# Designing an antibody against a DUF3662 domain-containing protein

Target, from an Acanthopleuribacteraceae DUF3662 domain-containing protein: MFARFSKKPITIKELSEQVVRQVKRNAQTLMHRQVYYRYIEVFLSEADFEYWLPFRDQLIEQLKQELSRQIMNKDEPYQPVLDIFRAENNKTHISGGF

Starting antibody Fv, with heavy (HC) and light (LC) chains each numbered sequentially: VH: QVQLTESGPGLVAPSQSLSITCTVSGFSLTSKRVHWVRQPPGKGLEWLVVIYSRGSTYYNSALKSRLSISKDNSKSQVFLKMNSLQTDDTAMYYCARDLLLDYWGQGTTLTVSS VL: DIELTQSPATLSVTPGDSVSLSCRASQSVNRALHWYQQKSHESPRLLIKYAEIRMSGIPSRFSGSGSGTDFTLSINSVETEDFGMYFCQQSYVDDYTFGGGTKLEIK

A model of the two together, with the target as the first chain:
Amino acid sequence: MFARFSKKPITIKELSEQVVRQVKRNAQTLMHRQVYYRYIEVFLSEADFEYWLPFRDQLIEQLKQELSRQIMNKDEPYQPVLDIFRAENNKTHISGGF
Amino acid sequence: QVQLTESGPGLVAPSQSLSITCTVSGFSLTSKRVHWVRQPPGKGLEWLVVIYSRGSTYYNSALKSRLSISKDNSKSQVFLKMNSLQTDDTAMYYCARDLLLDYWGQGTTLTVSS
Amino acid sequence: DIELTQSPATLSVTPGDSVSLSCRASQSVNRALHWYQQKSHESPRLLIKYAEIRMSGIPSRFSGSGSGTDFTLSINSVETEDFGMYFCQQSYVDDYTFGGGTKLEIK
Repeated sequence: MFARFSKKPITIKELSEQVVRQVKRNAQTLMHRQVYYRYIEVFLSEADFEYWLPFRDQLIEQLKQELSRQIMNKDEPYQPVLDIFRAENNKTHISGGF
Repeated sequence: QVQLTESGPGLVAPSQSLSITCTVSGFSLTSKRVHWVRQPPGKGLEWLVVIYSRGSTYYNSALKSRLSISKDNSKSQVFLKMNSLQTDDTAMYYCARDLLLDYWGQGTTLTVSS
Repeated sequence: DIELTQSPATLSVTPGDSVSLSCRASQSVNRALHWYQQKSHESPRLLIKYAEIRMSGIPSRFSGSGSGTDFTLSINSVETEDFGMYFCQQSYVDDYTFGGGTKLEIK
């Protein structure tokens, strides 16, 4: 049995901060507007994915709520498609596109 | 240019084992996962297995006891083995790339017949 | 296993018609539902991911919608190159599954 206590599962707070940072970092200026990712892919380490799997829908909703709170859009709320996946290299990271 | 190419024996007798190879180019097996999917003649698609870039594997639960997947990153090759073949394993076998199967090979036909 | 039921099994249409293809999941897959096209003697091609996101190079006449259990692929003004099979696929669980397909054929 391998030791599993070297690292706690990623928290919603930590993950939300990473997601928001990545979305803001990759925003594009187009025709005097900010354009944000239309879809977001949240890649989790194996341990974090297994921990969050039973709560996947709640996690997705909470991440989307935090994005809506922090990505201010005067015309309409920011509502990207967002889902959670196992990472290729067992390392948490965020991807997306327009 | 991303390409995947399947190769296999074509015809195999029942109870024997299948070995087929997916050769990839235009990307590294150290960066993208690869899947196997099959399609029986005139029927739909059935997902079989995935191998992640780091080597982790996940199998179709109904077929897990008969399947194994491996790869050789340096040769850009992914290998599928299926044991105890039956006539209903007759199908086109595809390999496909990435999270959502964005690139597919042309497929290789397997016929299981006495 | 999550079953995906596609309907109708066959759609016979004239070029220029607009059509909708249905995919229904046996349980919620959130938005983890994707659409593939397979033309005769070709491999499947990913058209739309996450219910609504068109892949690069896919014509704007293709659109997707839905969430949870009910999903729709729409083709606005079908062109002759669009005839073939259409499959939905879910990635919500590790065991990916495909629908049985809808054949789009010329009337």

All structures and binding effects here are computational predictions, with no experimental measurements behind them.

## Design 1

HC Tyr52, in CDR-H2, lies against target Arg86, Ala87 and Glu88. What happens when HC Tyr52Phe removes its hydroxyl?

Result: Computed binding goes down sharply, and no reliable pose emerges. The tyrosine's contacts include no hydrogen bond to explain this. The starting antibody remains the best design so far.

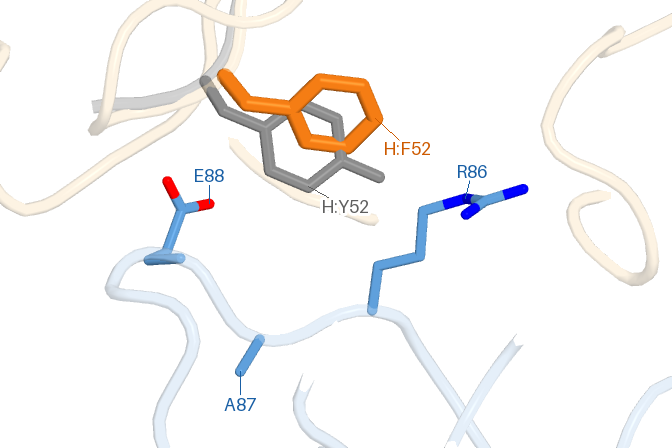
HC Tyr52Phe overlaid on the earlier pose beside Arg86, Ala87 and Glu88, with the old side chain gray, the new one orange and target residues blue. The close-ups each come from a single predicted structure, whose polar contacts are dashed; some don't hold up in repeat predictions, and the text doesn't count them.

## Design 2

HC Ser53 hydrogen-bonds to target Glu88 and Asn89, HC Tyr58 bonds to Glu46 and rests on Arg86, and LC Ser91 grazes Arg56 and Phe85. How do HC Ser53Asn, HC Tyr58Phe and LC Ser91Ile fare?

Result: The design is inferior by the score and is dropped. LC Ile91 packs against target Phe85, but the Glu46 bond disappears and HC Asn53 keeps only a bond to the Glu88 backbone. Lost hydrogen bonds may outweigh the added packing.

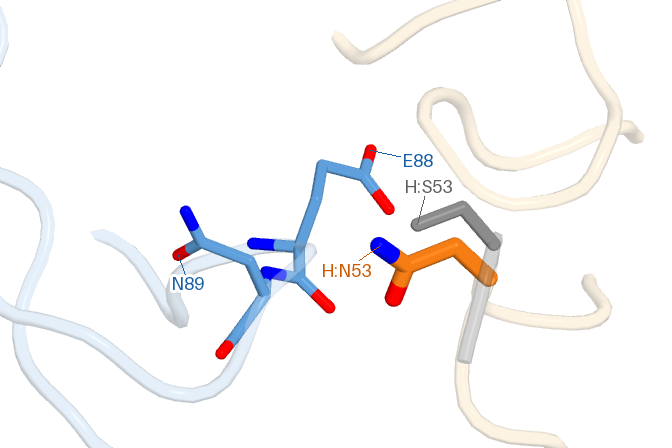
HC Ser53Asn beside target Glu88 and Asn89.

## Design 3

HC Arg54 leans on target Glu88, and LC Glu52 on Val81. LC Tyr50 covers target Tyr39, Glu41, Val81 and Phe85, hydrogen-bonding to Glu41. What follows from HC Arg54Ile, LC Tyr50Lys and LC Glu52Gln?

Result: A much weaker binder is expected, with no dependable pose, so none is kept. Losing the tyrosine's broad ring is one plausible cause.

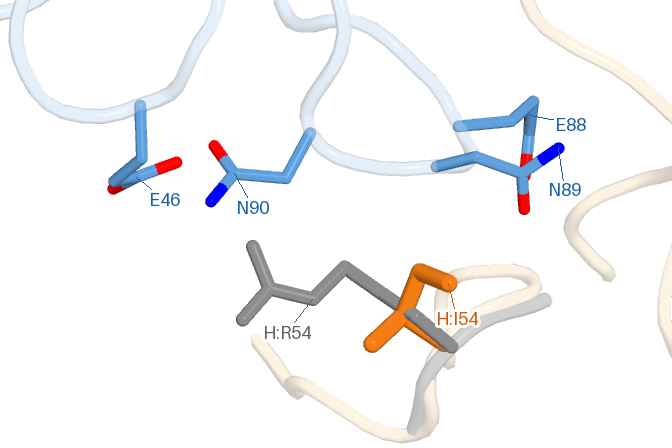
HC Arg54Ile overlaid on the earlier pose near target Glu46, Glu88, Asn89 and Asn90.

## Design 4

HC Tyr52 meets target residues 86–88, LC Arg31 touches Val81, and framework LC Lys49 packs and hydrogen-bonds with Tyr39. What do HC Tyr52Asp, LC Arg31Lys and LC Lys49Tyr do?

Result: Computed binding falls steeply, the placement is uncertain, and the swaps are discarded. Aspartate near target Glu88 could be repelled, though any of the three may contribute.

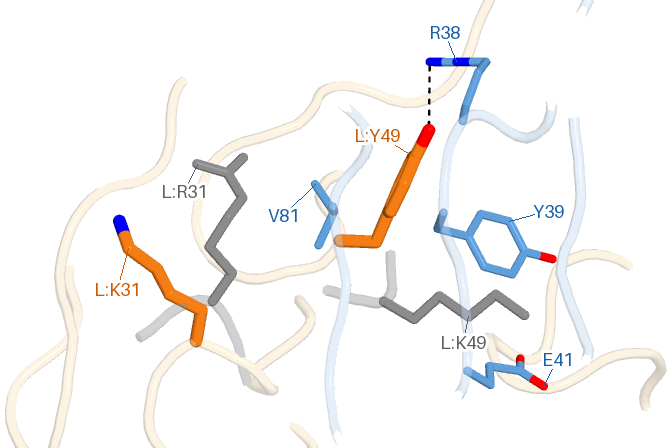
LC Lys49Tyr and LC Arg31Lys with target Arg38, Tyr39, Glu41 and Val81.

## Design 5

HC Arg33, in CDR-H1, forms a salt bridge with target Glu88 and a hydrogen bond to the Arg86 backbone. HC Arg54 touches Glu88, and HC Tyr58 contacts Glu46 and Arg86. How does the antibody respond to HC Arg33Ile, HC Arg54Asn and HC Tyr58Glu?

Result: It is far inferior by the score, lacks a trustworthy pose and is set aside. Removing two positive charges and adding a negative one probably suits this glutamate-bearing patch poorly.

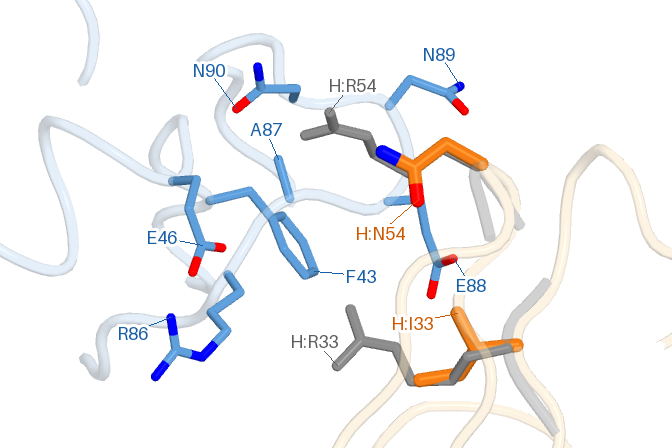
HC Arg54Asn and HC Arg33Ile overlaid on the earlier pose around target Glu46, Arg86 and Glu88.

## Design 6

LC Glu52, in CDR-L2, rests against target Val81. What does reversing its charge with LC Glu52Lys do?

Result: Computed binding goes far down, with no credible pose, and glutamate stays. A valine contact does not explain this, but repulsion from target Arg38, which neighboring LC Ile53 touches, might.

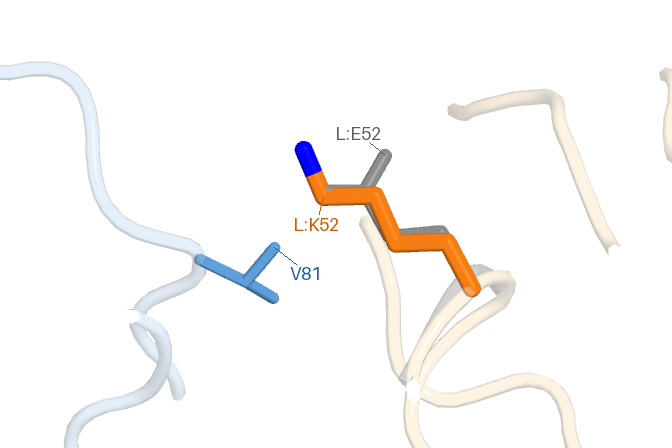
LC Glu52Lys overlaid on the earlier pose beside target Val81.

## Design 7

HC Arg33 grips target Arg86 and Glu88, LC Ala32 skims Arg56 and Asp83, and LC Ile53 lies on Arg38 and Tyr39. What comes of HC Arg33Ile, LC Ala32Leu and LC Ile53Phe?

Result: Expect a far weaker binder, which cannot be placed reliably and is dropped. As in design 5, losing the salt bridge to target Glu88 is a suspect, but it is not tested alone.

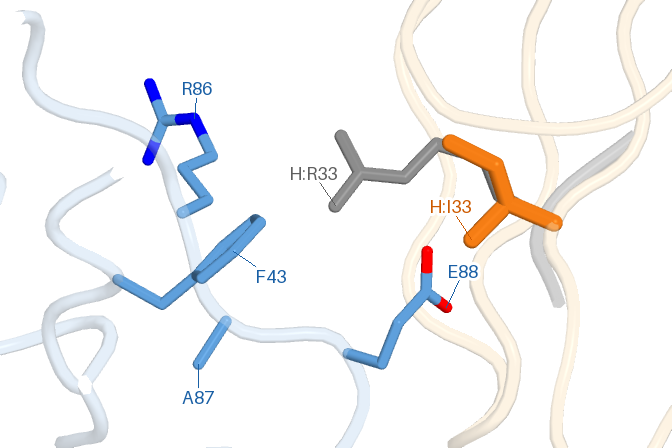
HC Arg33Ile overlaid on the earlier pose with target Phe43, Arg86, Ala87 and Glu88.

## Design 8

HC Ser31 brushes target Glu88, HC Arg54 packs against it, and LC Asp94, in CDR-L3, forms a salt bridge with Arg86. Where do HC Ser31Ala, HC Arg54Thr and LC Asp94Gly lead?

Result: Computed binding drops heavily, leaving no convincing pose, and the set is abandoned. Glycine cannot pair with target Arg86 and may also loosen the loop.

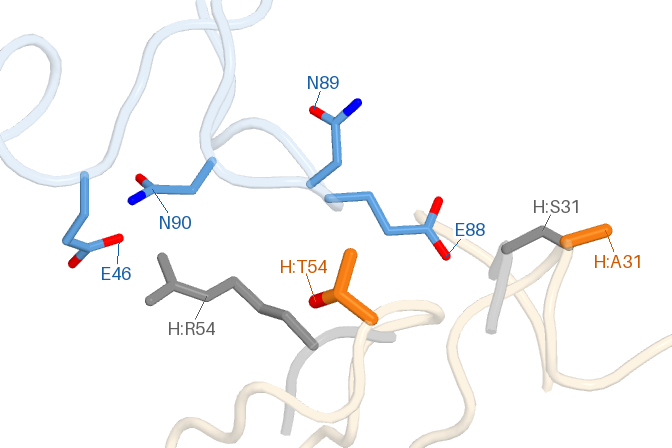
HC Arg54Thr and HC Ser31Ala near target Glu46, Glu88, Asn89 and Asn90.

## Design 9

LC Tyr50 spans the target's strands around Glu41, LC Val93 just reaches Arg56, and LC Asp94 pairs with Arg86. What about LC Tyr50Met, LC Val93Thr and LC Asp94Gln?

Result: By the score this is greatly inferior, with an unresolved pose, so the starting antibody stands. Giving up both a ring and a salt bridge is the likely cost.

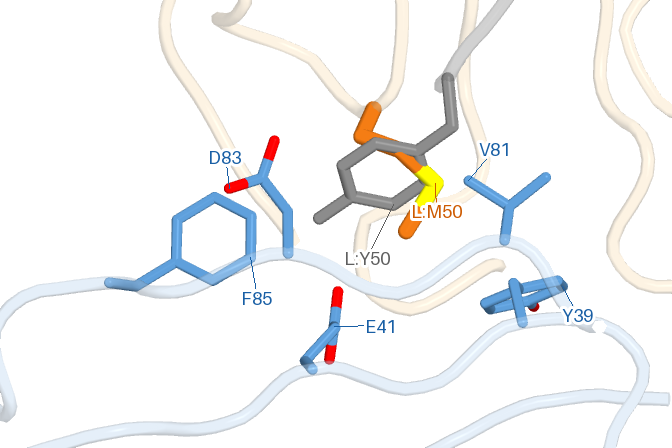
LC Tyr50Met with target Tyr39, Glu41, Val81, Asp83 and Phe85.

## Design 10

HC Arg54 touches target Glu88, HC Leu99 in CDR-H3 sits on Phe43 and Phe85, and LC Asn30 in CDR-L1 grazes Asp57 and Ile60. How do HC Arg54Ser, HC Leu99His and LC Asn30Arg perform?

Result: Computed binding goes up, and this becomes the best design so far. HC Ser54 makes a backbone-to-backbone hydrogen bond with target Glu88. HC His99 keeps both phenylalanine contacts and adds a bond to Glu41. LC Arg30 packs on Asp57 and Ile60 and forms salt bridges with Asp57 and Glu61.

Together, the new polar contacts seem to outweigh placing LC Arg30 near positive target Lys64 and losing the contact between LC Glu52 and target Val81.

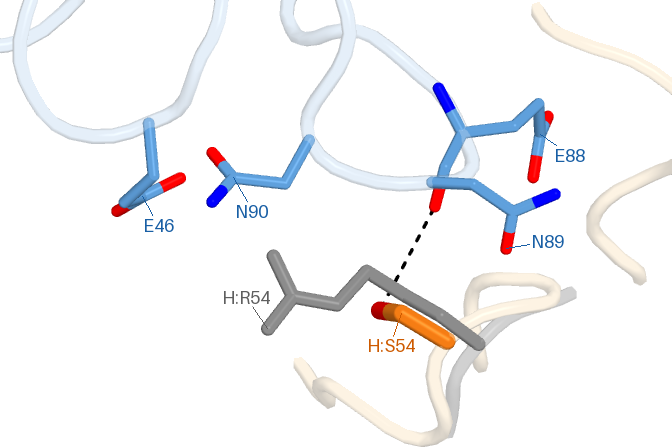
HC Arg54Ser near target Glu46, Glu88, Asn89 and Asn90.

## Design 11

HC Tyr52 now rests on target Arg86 and Glu88, HC Tyr58 hydrogen-bonds to Glu46 and Arg86, and LC Ile53 touches Arg38 and Tyr39. What happens with HC Tyr52Phe, HC Tyr58Phe and LC Ile53Phe?

Result: A stronger binder is expected, and all three carry forward. Both HC rings keep their packing, although position 58 loses its hydrogen bonds. LC Phe53 additionally reaches target Val81, which may supply the gain. Each swap appeared earlier in a losing design, HC Tyr52Phe by itself, so the surrounding sequence appears to matter.

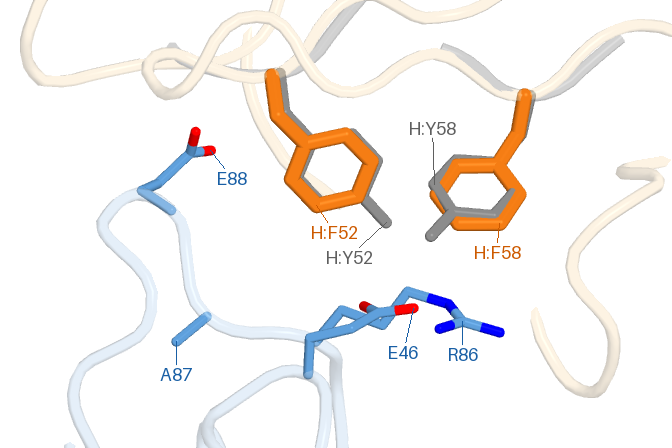
HC Tyr52Phe and HC Tyr58Phe with target Glu46, Arg86, Ala87 and Glu88.

## Design 12

LC Ala32, in CDR-L1, makes only glancing contact with target Asp83. What does the larger side chain of LC Ala32Val change?

Result: It is superior by the score and joins the best design so far. Valine packs against target Asp83 and Phe85, probably filling spare room. LC Arg30 trades its salt bridge with target Glu61 for one with Asp83, while LC Tyr92 loses a hydrogen bond to Asp57.

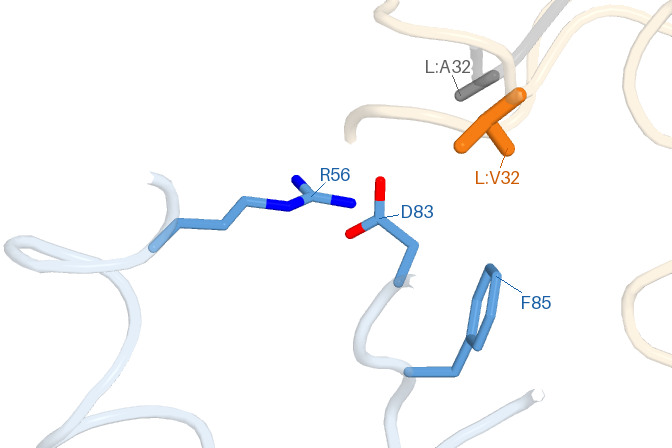
LC Ala32Val with target Arg56, Asp83 and Phe85.

## Design 13

HC Ser31 and HC Ser54 lightly touch target Glu88, while LC Tyr50 covers Tyr39, Glu41 and Phe85. What is the effect of HC Ser31Ala, HC Ser54Tyr and LC Tyr50Thr?

Result: Computed binding goes down a long way, without a reliable pose, and none is retained. Threonine is probably too short to replace the LC ring, and a bulky HC Tyr54 may crowd its loop.

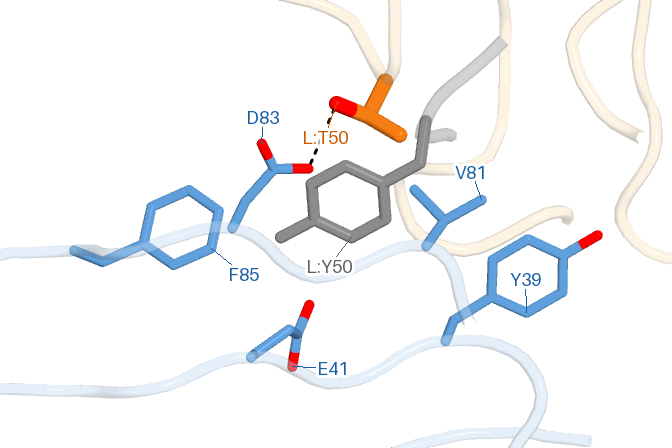
LC Tyr50Thr with target Tyr39, Glu41, Val81, Asp83 and Phe85.

## Design 14

HC Phe52 lies on target Arg86, LC Arg31 on Val81, and LC Tyr50 bonds to Glu41 while covering Tyr39 and Phe85. How do HC Phe52Trp, LC Arg31Tyr and LC Tyr50Ile turn out?

Result: The design is expected to be a much weaker binder and is dropped. The new aromatics keep their predecessors' partners, but LC Ile50 only grazes target Val81. The pose shifts and HC Phe58 leaves Arg86. Losing the LC Tyr50 contacts may unseat the antibody, although the bulkier tryptophan could contribute.

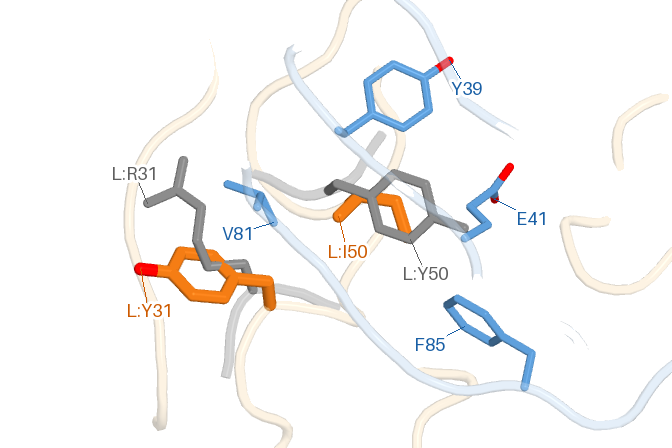
LC Tyr50Ile and LC Arg31Tyr with target Tyr39, Glu41, Val81 and Phe85.

## Design 15

HC Arg33 holds target Arg86 and Glu88, HC His99 contacts Glu41, Phe43 and Phe85, and LC Lys49 bonds to Tyr39. What do HC Arg33Gln, HC His99Arg and LC Lys49Tyr bring?

Result: The score rates this far inferior, no firm pose appears, and the swaps are discarded. Three hydrogen-bonding residues change at once, so the cause is unclear, though neutral glutamine cannot form the salt bridge to target Glu88.

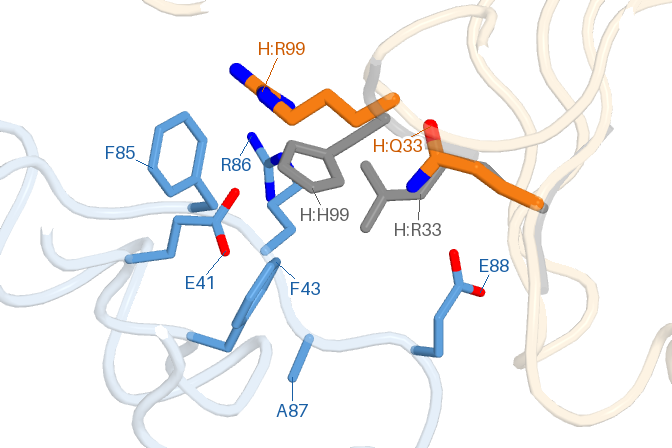
HC His99Arg and HC Arg33Gln overlaid on the earlier pose with target Glu41, Phe43, Phe85, Arg86 and Glu88.

## Design 16

HC Leu100, in CDR-H3, just reaches target Glu41. Does HC Leu100Met make a difference?

Result: Computed binding is essentially unchanged, and leucine stays. Methionine has no lasting target contact, suggesting there is little to lose here.

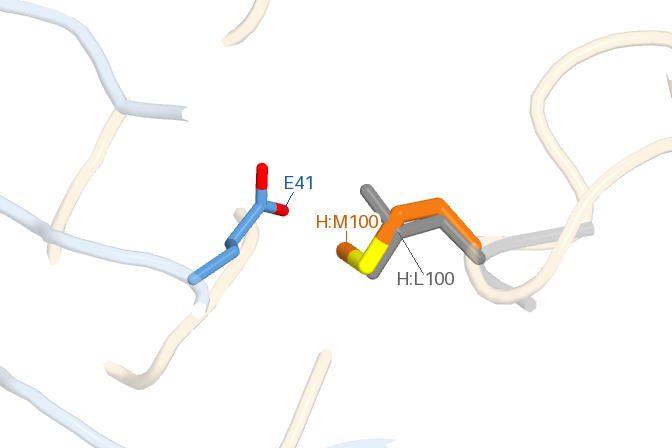
HC Leu100Met near target Glu41.

## Design 17

HC Ser31, in CDR-H1, skims target Glu88. How does adding a negative charge with HC Ser31Glu play out?

Result: The design is about level by the score, so serine is retained. The new glutamate also only brushes target Glu88, perhaps staying too distant for repulsion to matter.

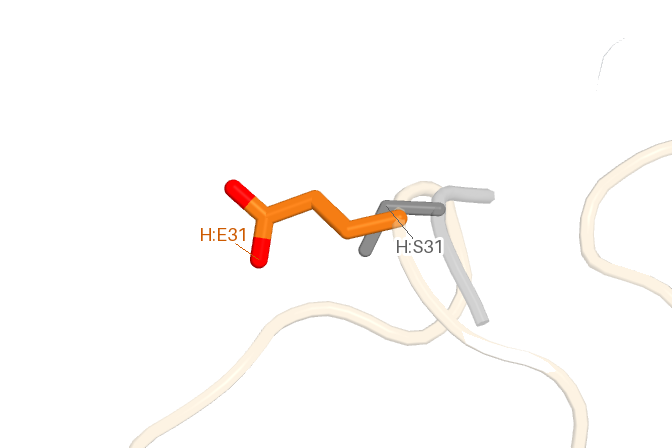
HC Ser31Glu, with no target residue close enough to draw.

## Design 18

HC Arg33 binds target Glu88 and the Arg86 backbone, HC Ser56 grazes Glu46, and HC Phe58 rests on Arg86. What follows from HC Arg33His, HC Ser56Gly and HC Phe58Met?

Result: Computed binding goes down markedly, and the swaps are dropped. HC His33 merely packs against target Glu88, while HC Gly56 and HC Met58 make no lasting contact. HC Ser53 also loses two hydrogen bonds to Glu88, suggesting that the network around this glutamate works as a unit.

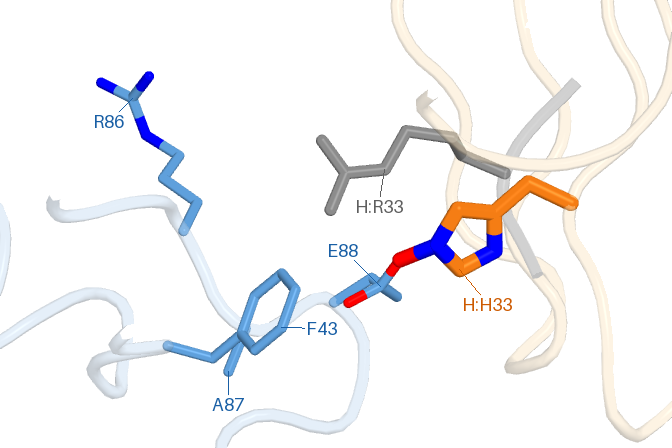
HC Arg33His with target Phe43, Arg86, Ala87 and Glu88.

## The best design overall

Design 12 finishes first, with a confidently modelled interface and far stronger predicted binding than the start. It carries HC Tyr52Phe, Arg54Ser, Tyr58Phe and Leu99His, plus LC Asn30Arg, Ala32Val and Ile53Phe.

Final sequence: VH: QVQLTESGPGLVAPSQSLSITCTVSGFSLTSKRVHWVRQPPGKGLEWLVVIFSSGSTFYNSALKSRLSISKDNSKSQVFLKMNSLQTDDTAMYYCARDHLLDYWGQGTTLTVSS VL: DIELTQSPATLSVTPGDSVSLSCRASQSVRRVLHWYQQKSHESPRLLIKYAEFRMSGIPSRFSGSGSGTDFTLSINSVETEDFGMYFCQQSYVDDYTFGGGTKLEIK

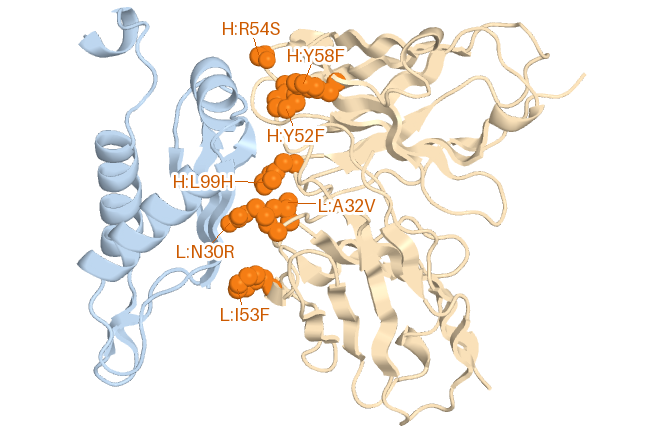
The final complex, with the target pale blue, the binder pale orange and side chains that differ from the start as orange spheres.

## What this target wants

Around target Arg86 and Glu88, the predictions favor paired charges and hydrogen bonds: HC Arg33 and HC Ser53 for Glu88, with LC Asp94 and the rings at HC 52 and 58 for Arg86.

On the target's strands, they favor rings that both pack and hydrogen-bond to Glu41, namely LC Tyr50 and HC His99. LC Val32 adds compact bulk against target Phe85, LC Phe53 covers Arg38, Tyr39 and Val81, and LC Lys49 bonds to Tyr39. Charges match here too: LC Glu52 pairs with target Arg38 in the final model, and LC Arg30 bridges Asp83 and helical Asp57, beside the contact from LC Tyr92 to Arg56.

The predictions argue against lysine at LC 52 and against replacing HC Arg33, LC Tyr50 or LC Asp94, although those three only change alongside other swaps. The single swaps at peripheral HC 31 and 100 offer no clear gain.